A phenylalanine, set directly after a proline, marked one end of a largely helical site on the target, an abortive infection bacteriophage resistance related protein from Streptococcus suis. The binder was an 86-residue minibinder with two helices joined by a loop. All structures and binding changes described here were computational predictions rather than observations.

Target sequence: MAALASIAQTCSDGWFFCLRSVQMSSFSHKSFEEQVALLESRGMLFSGEQDKKKAEQKLSIISYYKLKEFARPFSKIVTVDGVRQINYQNTPFKKITVRYYQDKRLRLHLLDALEDIEVALKPK

Starting binder: DDDDDDDDSSRRRRRRRERAFKRFERVVDRAFDENRKDQKKEYEEDENFGENKAEQLKEILDELDRKRDEIKRALKKVKRAVERAQ

Structure prediction before any mutation:
């Protein structure tokens, strides 16, 4: 059933707030501390050093590229010294992770219900 | 006797499929409605984002609505394919 596989793939890819084409390798050389520093320099809001340490832990679990996709609605392109770059407009980092887990929770519920359809379609 | 057993088994499988389809549709609608409400509530309660954040909210809600529609369309294709395979 090609259509059923399409639903399952869509649910598996973190699709609600992101589109595909995640490049995983381009950031492999930056430590999580450096990733937090980059986000902060681009306007992400952190409430002190403890918040930054929590963010480093989240980045180690979720990945920088996935978090950027969930941050997209809070971002805009600005020009700094003639260079176009993303600005996160003082968005608290926690707001990004809340969106990520809301999306994950939604996807897991749908995948669970989708399994019932897959079972019902198989002969016994 | 064998025909009766085959009909009963086929009827049971069809009812199981119909229940699974209906449950999935309810899960889809409830999950998306709840997520949509949560997104709106977060913006309304967080005054830090103000009225100039309406574009952010609109983009989030539109994306949710598109994804729900994609899933519902794909489910209809599955239902039709199952019916045609009889």
């Amino acid at each position: 059933m090609a259509a059923l596989a399409s639903i399952a793939q869509t649910c598996s890819d973190g699709w609600f707030f992101c589109l595909r084409s995640v490049q995983m390798s381009s950031f492999s050389h930056k430590s999580f501390e450096e990733q937090v520093a980059l986000l902060e320099s681009r306007g992400m809001l952190f409430s002190g050093e403890q918040d930054k340490k929590k963010a480093e832990q989240k980045l180690s679990i979720i990945s920088y590229y996935k978090l950027k996709e969930f941050a997209r609605p809070f971002s805009k392109i600005v020009t700094v010294d003639g260079v176009r770059q993303i600005n996160y407009q003082n968005t608290p980092f926690k707001k990004i992770t809340v969106r990520y887990y809301q999306d994950k929770r939604l996807r897991l519920h749908l995948l669970d219900a989708l399994e019932d359809i897959e079972v019902a379609l198989k002969p016994k | 006797d064998d025909d009766d057993d085959d009909d009963d088994s086929s009827r049971r499988r069809r009812r199981r499929r119909e229940r699974a389809f209906k449950r999935f549709e309810r899960v889809v609608d409830r999950a998306f409605d709840e997520n949509r409400k949560d997104q709106k509530k977060e913006y309304e309660e967080d005054e830090n984002f103000g009225e100039n954040k309406a574009e952010q909210l609109k983009e989030i809600l539109d994306e949710l609505d598109r994804k729900r529609d994609e899933i519902k369309r794909a489910l209809k294709k599955v239902k039709r394919a199952v019916e045609r395979a009889q």

Initially, binder helix 1 lay along the target from L121 to Q102, with binder F24 against target L110, A113, L114 and I117. Helix 2 reached target P73 and F74. Each variant was compared with the parent sequence, the best design up to that point.

F21D (helix 1) with L75F (helix 2) appeared unfavorable to predicted binding. Binder F21 had rested on target I117, and L75 had grazed I7 and I117. The variant could not be placed reliably, so its contacts were unknown. A charge beside isoleucine was a plausible liability, although the bulkier F75 may also have interfered.

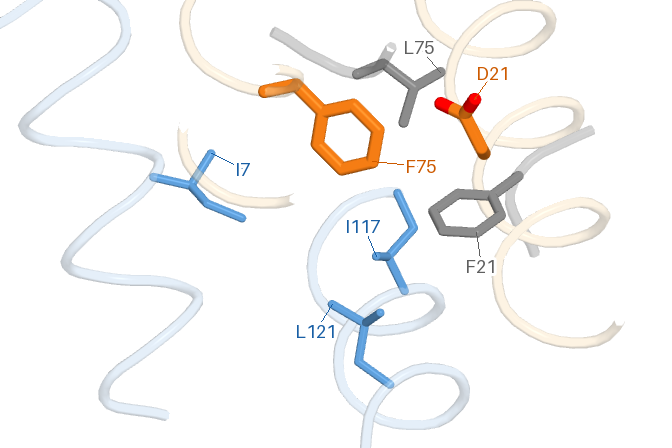
Binder L75F and F21D near target I7, I117 and L121, with old side chains gray, new ones orange and target residues blue. The close-ups each come from a single predicted structure, whose polar contacts are dashed; the discussion ignores those that don't recur across predictions.

Under F32V (helix 1) and D46E (loop), the modelled interaction was disfavored. Binder F32 had packed against target W15 and L106, and D46 had formed a salt bridge with K95. No dependable binding geometry emerged. Either the smaller hydrophobe or the longer acid could have been responsible.

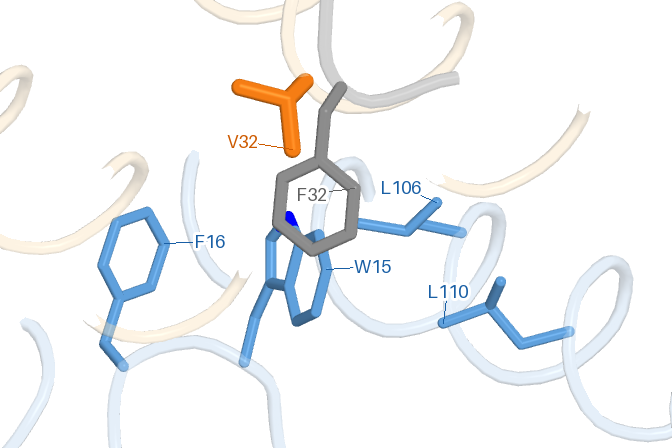
Binder F32V with target W15, F16, L106 and L110.

Predicted binding stayed level given A20L (helix 1) and F49V (loop), and the parent sequence was retained. Binder L20 contacted target A120 instead of D116 and I117, while V49 brushed K95, where F49 had lacked a steady partner. Binder R16, R17 and F21 lost packing, perhaps offsetting any gain.

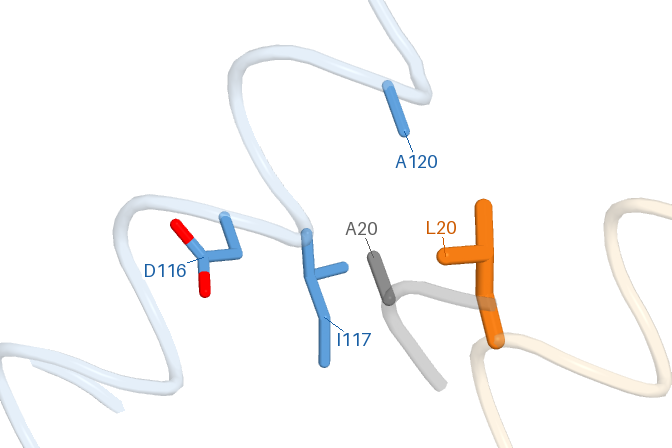
Binder A20L with target D116, I117 and A120.

With R17V and D38F in helix 1, the binder was predicted to engage the target more readily, and both mutations were carried forward. Binder V17 preserved the arginine's packing on target A120 and L121. Whereas D38 had only skimmed target Q102, F38 lay against V98 and Q102. The added nonpolar contact may have outweighed the loss of R16 packing and a Q39 hydrogen bond, but neither mutation was tested alone.

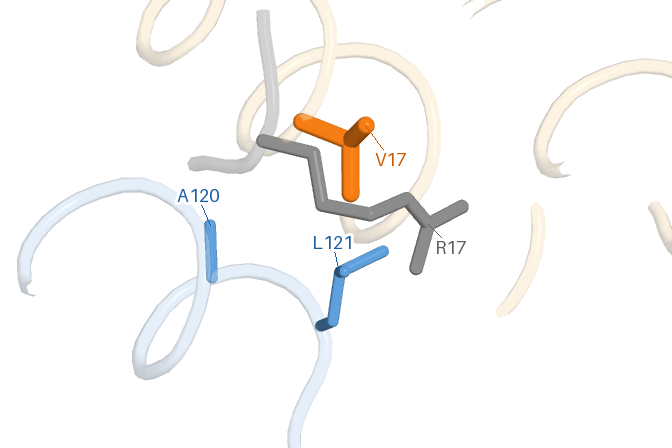
Binder R17V with target A120 and L121.

The R12W mutant was expected to bind much as the parent sequence did, and was not kept. Neither side chain at this helix 1 position held a steady target contact, so the indole apparently had nothing to cover.

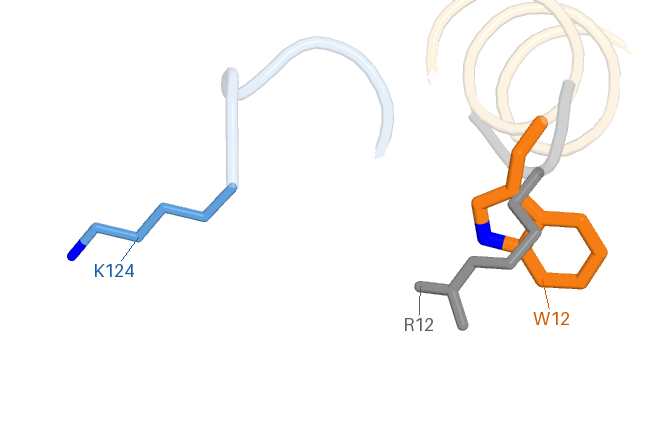
Binder R12W with target K124.

Given F21R (helix 1) with E59Y, I60Q and V82M (helix 2), the model anticipated greatly diminished binding. Binder F21 had contacted target I117, E59 had engaged R72 and P73, I60 had packed on P73, F74 and R99, and V82 had met L121. The resulting complex was too uncertain to interpret. Replacing two hydrophobic contacts with charged or polar groups offered a likely, though unproven, explanation.

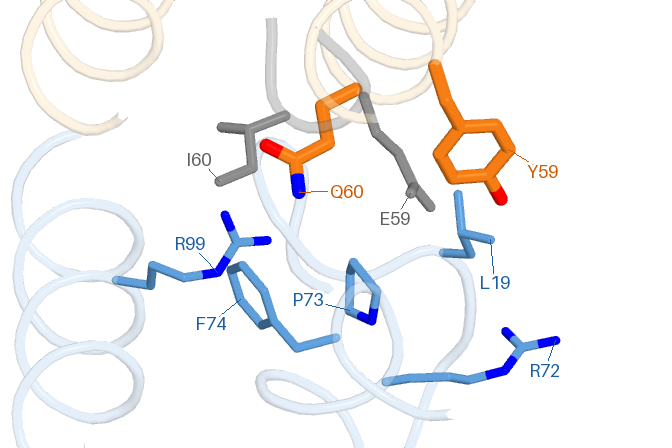
Binder I60Q and E59Y with target L19, R72, P73, F74 and R99.

N35S (helix 1) with E59A (helix 2) seemed detrimental to computed binding. Binder S35 lost the asparagine's packing on target L106, as did neighboring A31. Binder A59 gave up the R72 salt bridge and scarcely reached P73. Both side chains had been shortened, and this variant could not separate their effects.

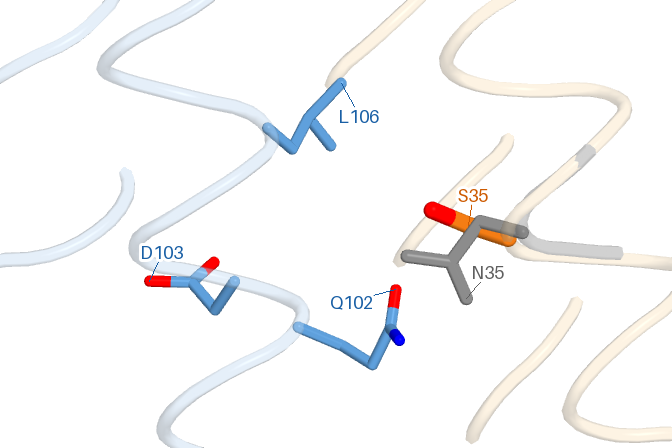
Binder N35S with target Q102, D103 and L106.

Under A20G, the predicted interaction was weakened. This helix 1 alanine had packed on target I117, which glycine hardly reached. Removing the methyl group probably cost close contact and may also have loosened the helix.

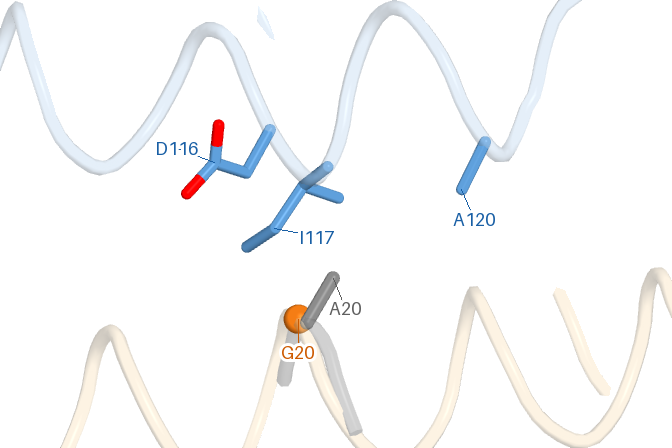
Binder A20G with target D116, I117 and A120.

Modelled binding dropped given N52S in helix 2. Binder N52 had hydrogen-bonded to target Q89, whereas serine made only marginal contact, presumably being too short to sustain the bond.

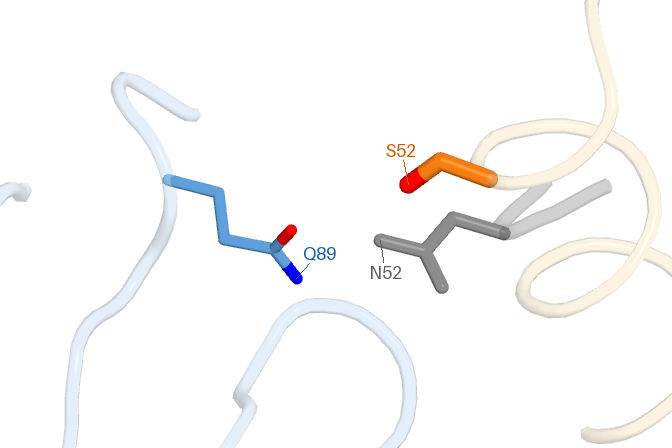
Binder N52S with target Q89.

Carrying Q39W in helix 1, the binder was predicted to associate more readily, and this variant became the parent sequence. The glutamine had only brushed target R99 and Q102, but tryptophan packed against K95, V98 and R99. Its broad ring probably suited the valine and the aliphatic stems of the two basic residues. Binder N35 also gained a hydrogen bond to the target Q102 backbone.

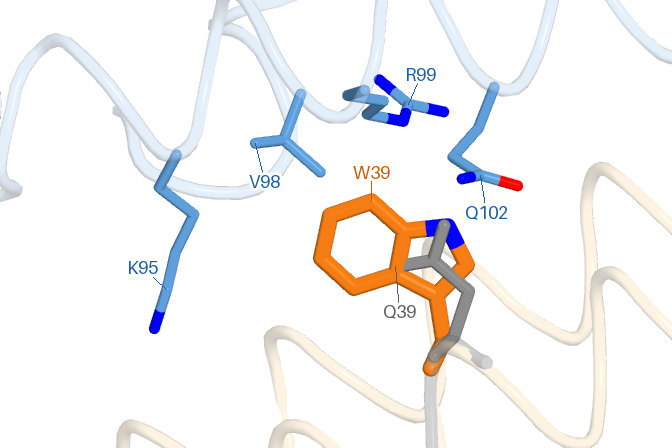
Binder Q39W with target K95, V98, R99 and Q102.

The D1S mutant was expected to match the parent sequence in affinity, and was set aside. The binder's N-terminal residue had no steady target contact in either form, and a new salt bridge from binder K67 to target D103 brought no evident benefit.

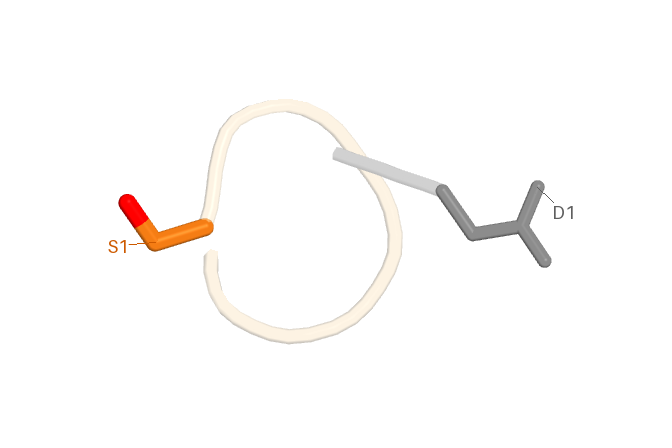
Binder D1S, with the old binder laid onto the new pose and no target residue close enough to draw.

Given F21L (helix 1) and E59A (helix 2), the model left binding essentially unaltered, and neither was adopted here. Binder L21 still packed on target I117, suggesting that an aliphatic hydrophobe could replace the ring. Binder A59 retained P73 contact without the R72 salt bridge. That bridge thus looked dispensable, pointing tentatively to N35S as the cause of the earlier decline.

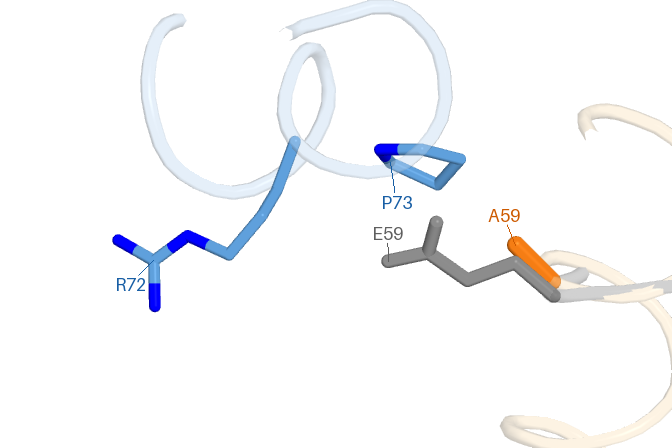
Binder E59A with target R72 and P73.

D46N, in the loop, appeared strongly unfavorable to predicted binding. Binder D46 had only grazed target K95 in this parent sequence, and asparagine made no steady contact. The binder shifted, losing F32 packing on target L106 and the N35 backbone hydrogen bond. The slight local contact did not explain so large an effect; the aspartate may have supported the loop's shape or attracted the basic patch.

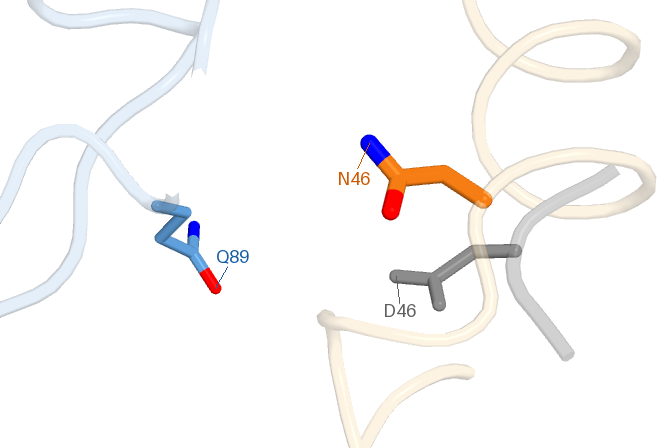
Binder D46N near target Q89, with the old binder laid onto the new pose.

Under N52D and E70S in helix 2, the computed interaction was about the same, so the parent sequence stood. Binder D52 exchanged the hydrogen bond to target Q89 for a salt bridge with K76, while position 70 remained in faint contact with T10. Unlike serine, aspartate kept the reach of asparagine and found another partner, which may have compensated.

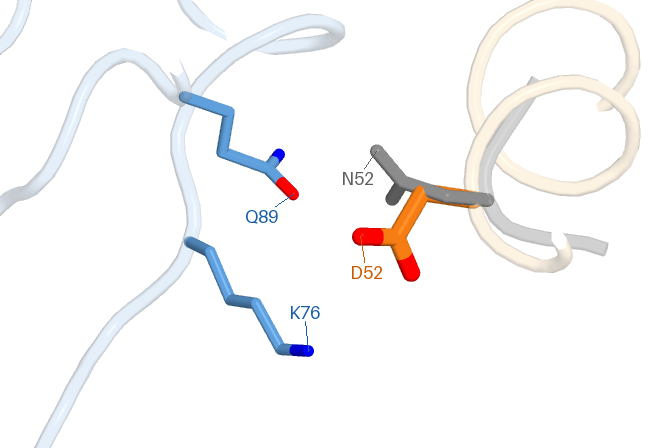
Binder N52D with target K76 and Q89.

Predicted binding rose given A31S and Y43F (helix 1) with E59A and D65N (helix 2), and all four were carried forward. Binder S31 added a light touch on target H109 to those on L106 and L110. F43 still skimmed target F74 but no longer K95, A59 kept P73 while forgoing R72, and N65, like D65, had no steady partner. These contacts did not account for the gain, and no single mutation could be credited.

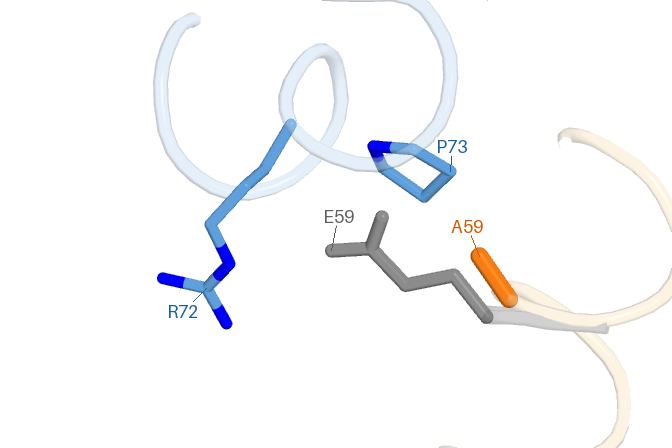
Binder E59A with target R72 and P73.

With V17Y (helix 1) and E63W (helix 2), the binder was predicted to bind as before, and neither was retained. Binder Y17 kept target L121 but lost A120. Binder W63 traded a salt bridge with target R99 for packing on W15, and I60 also lost R99, suggesting that gains and losses cancelled.

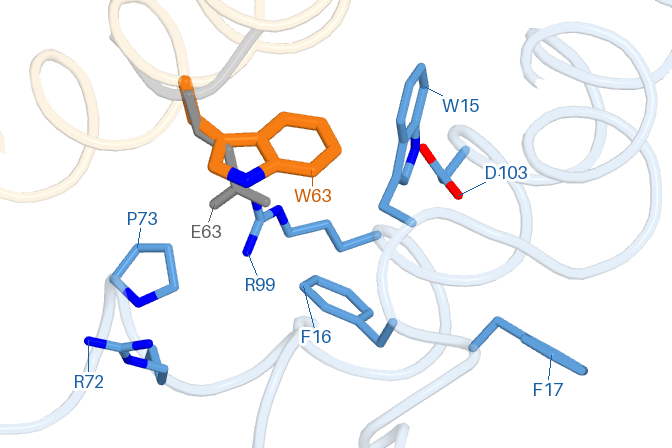
Binder E63W with target W15, F16, F17, R72, P73, R99 and D103.

The best design combined R17V, A31S, D38F, Q39W, Y43F, E59A and D65N. It was predicted to bind far better than the starting binder, with a confidently modelled interface.

Final binder: DDDDDDDDSSRRRRRRVERAFKRFERVVDRSFDENRKFWKKEFEEDENFGENKAEQLKAILDELNRKRDEIKRALKKVKRAVERAQ

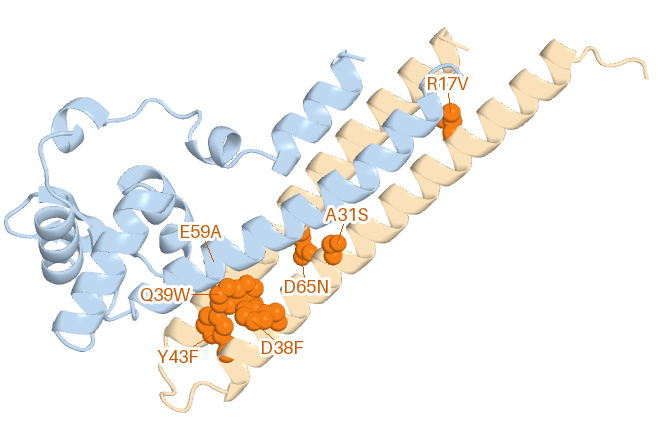
The final complex, with the target pale blue, the binder pale orange and side chains differing from the start as orange spheres.

Overall, the predictions favored a nonpolar helix 1 face along target L106 to L121, comprising binder V17, A20, F or L at 21, F24, V27, V28 and F32, although F24, V27 and V28 were never varied. They also favored aromatic cover of target V98, R99 and Q102, most clearly by W39 and probably by F38. On helix 2, binder I60 lay against target P73 and F74, and alanine sufficed at 59. The preferred polar residues were D46 near target K95, N35 near the Q102 backbone, and N or D at 52 near Q89 or K76. The predictions argued against glycine at 20, serine at 52 and asparagine at 46. From combined mutations only, they also cautioned against charge at 21, smaller side chains at 32 and 35, and a polar residue at 60.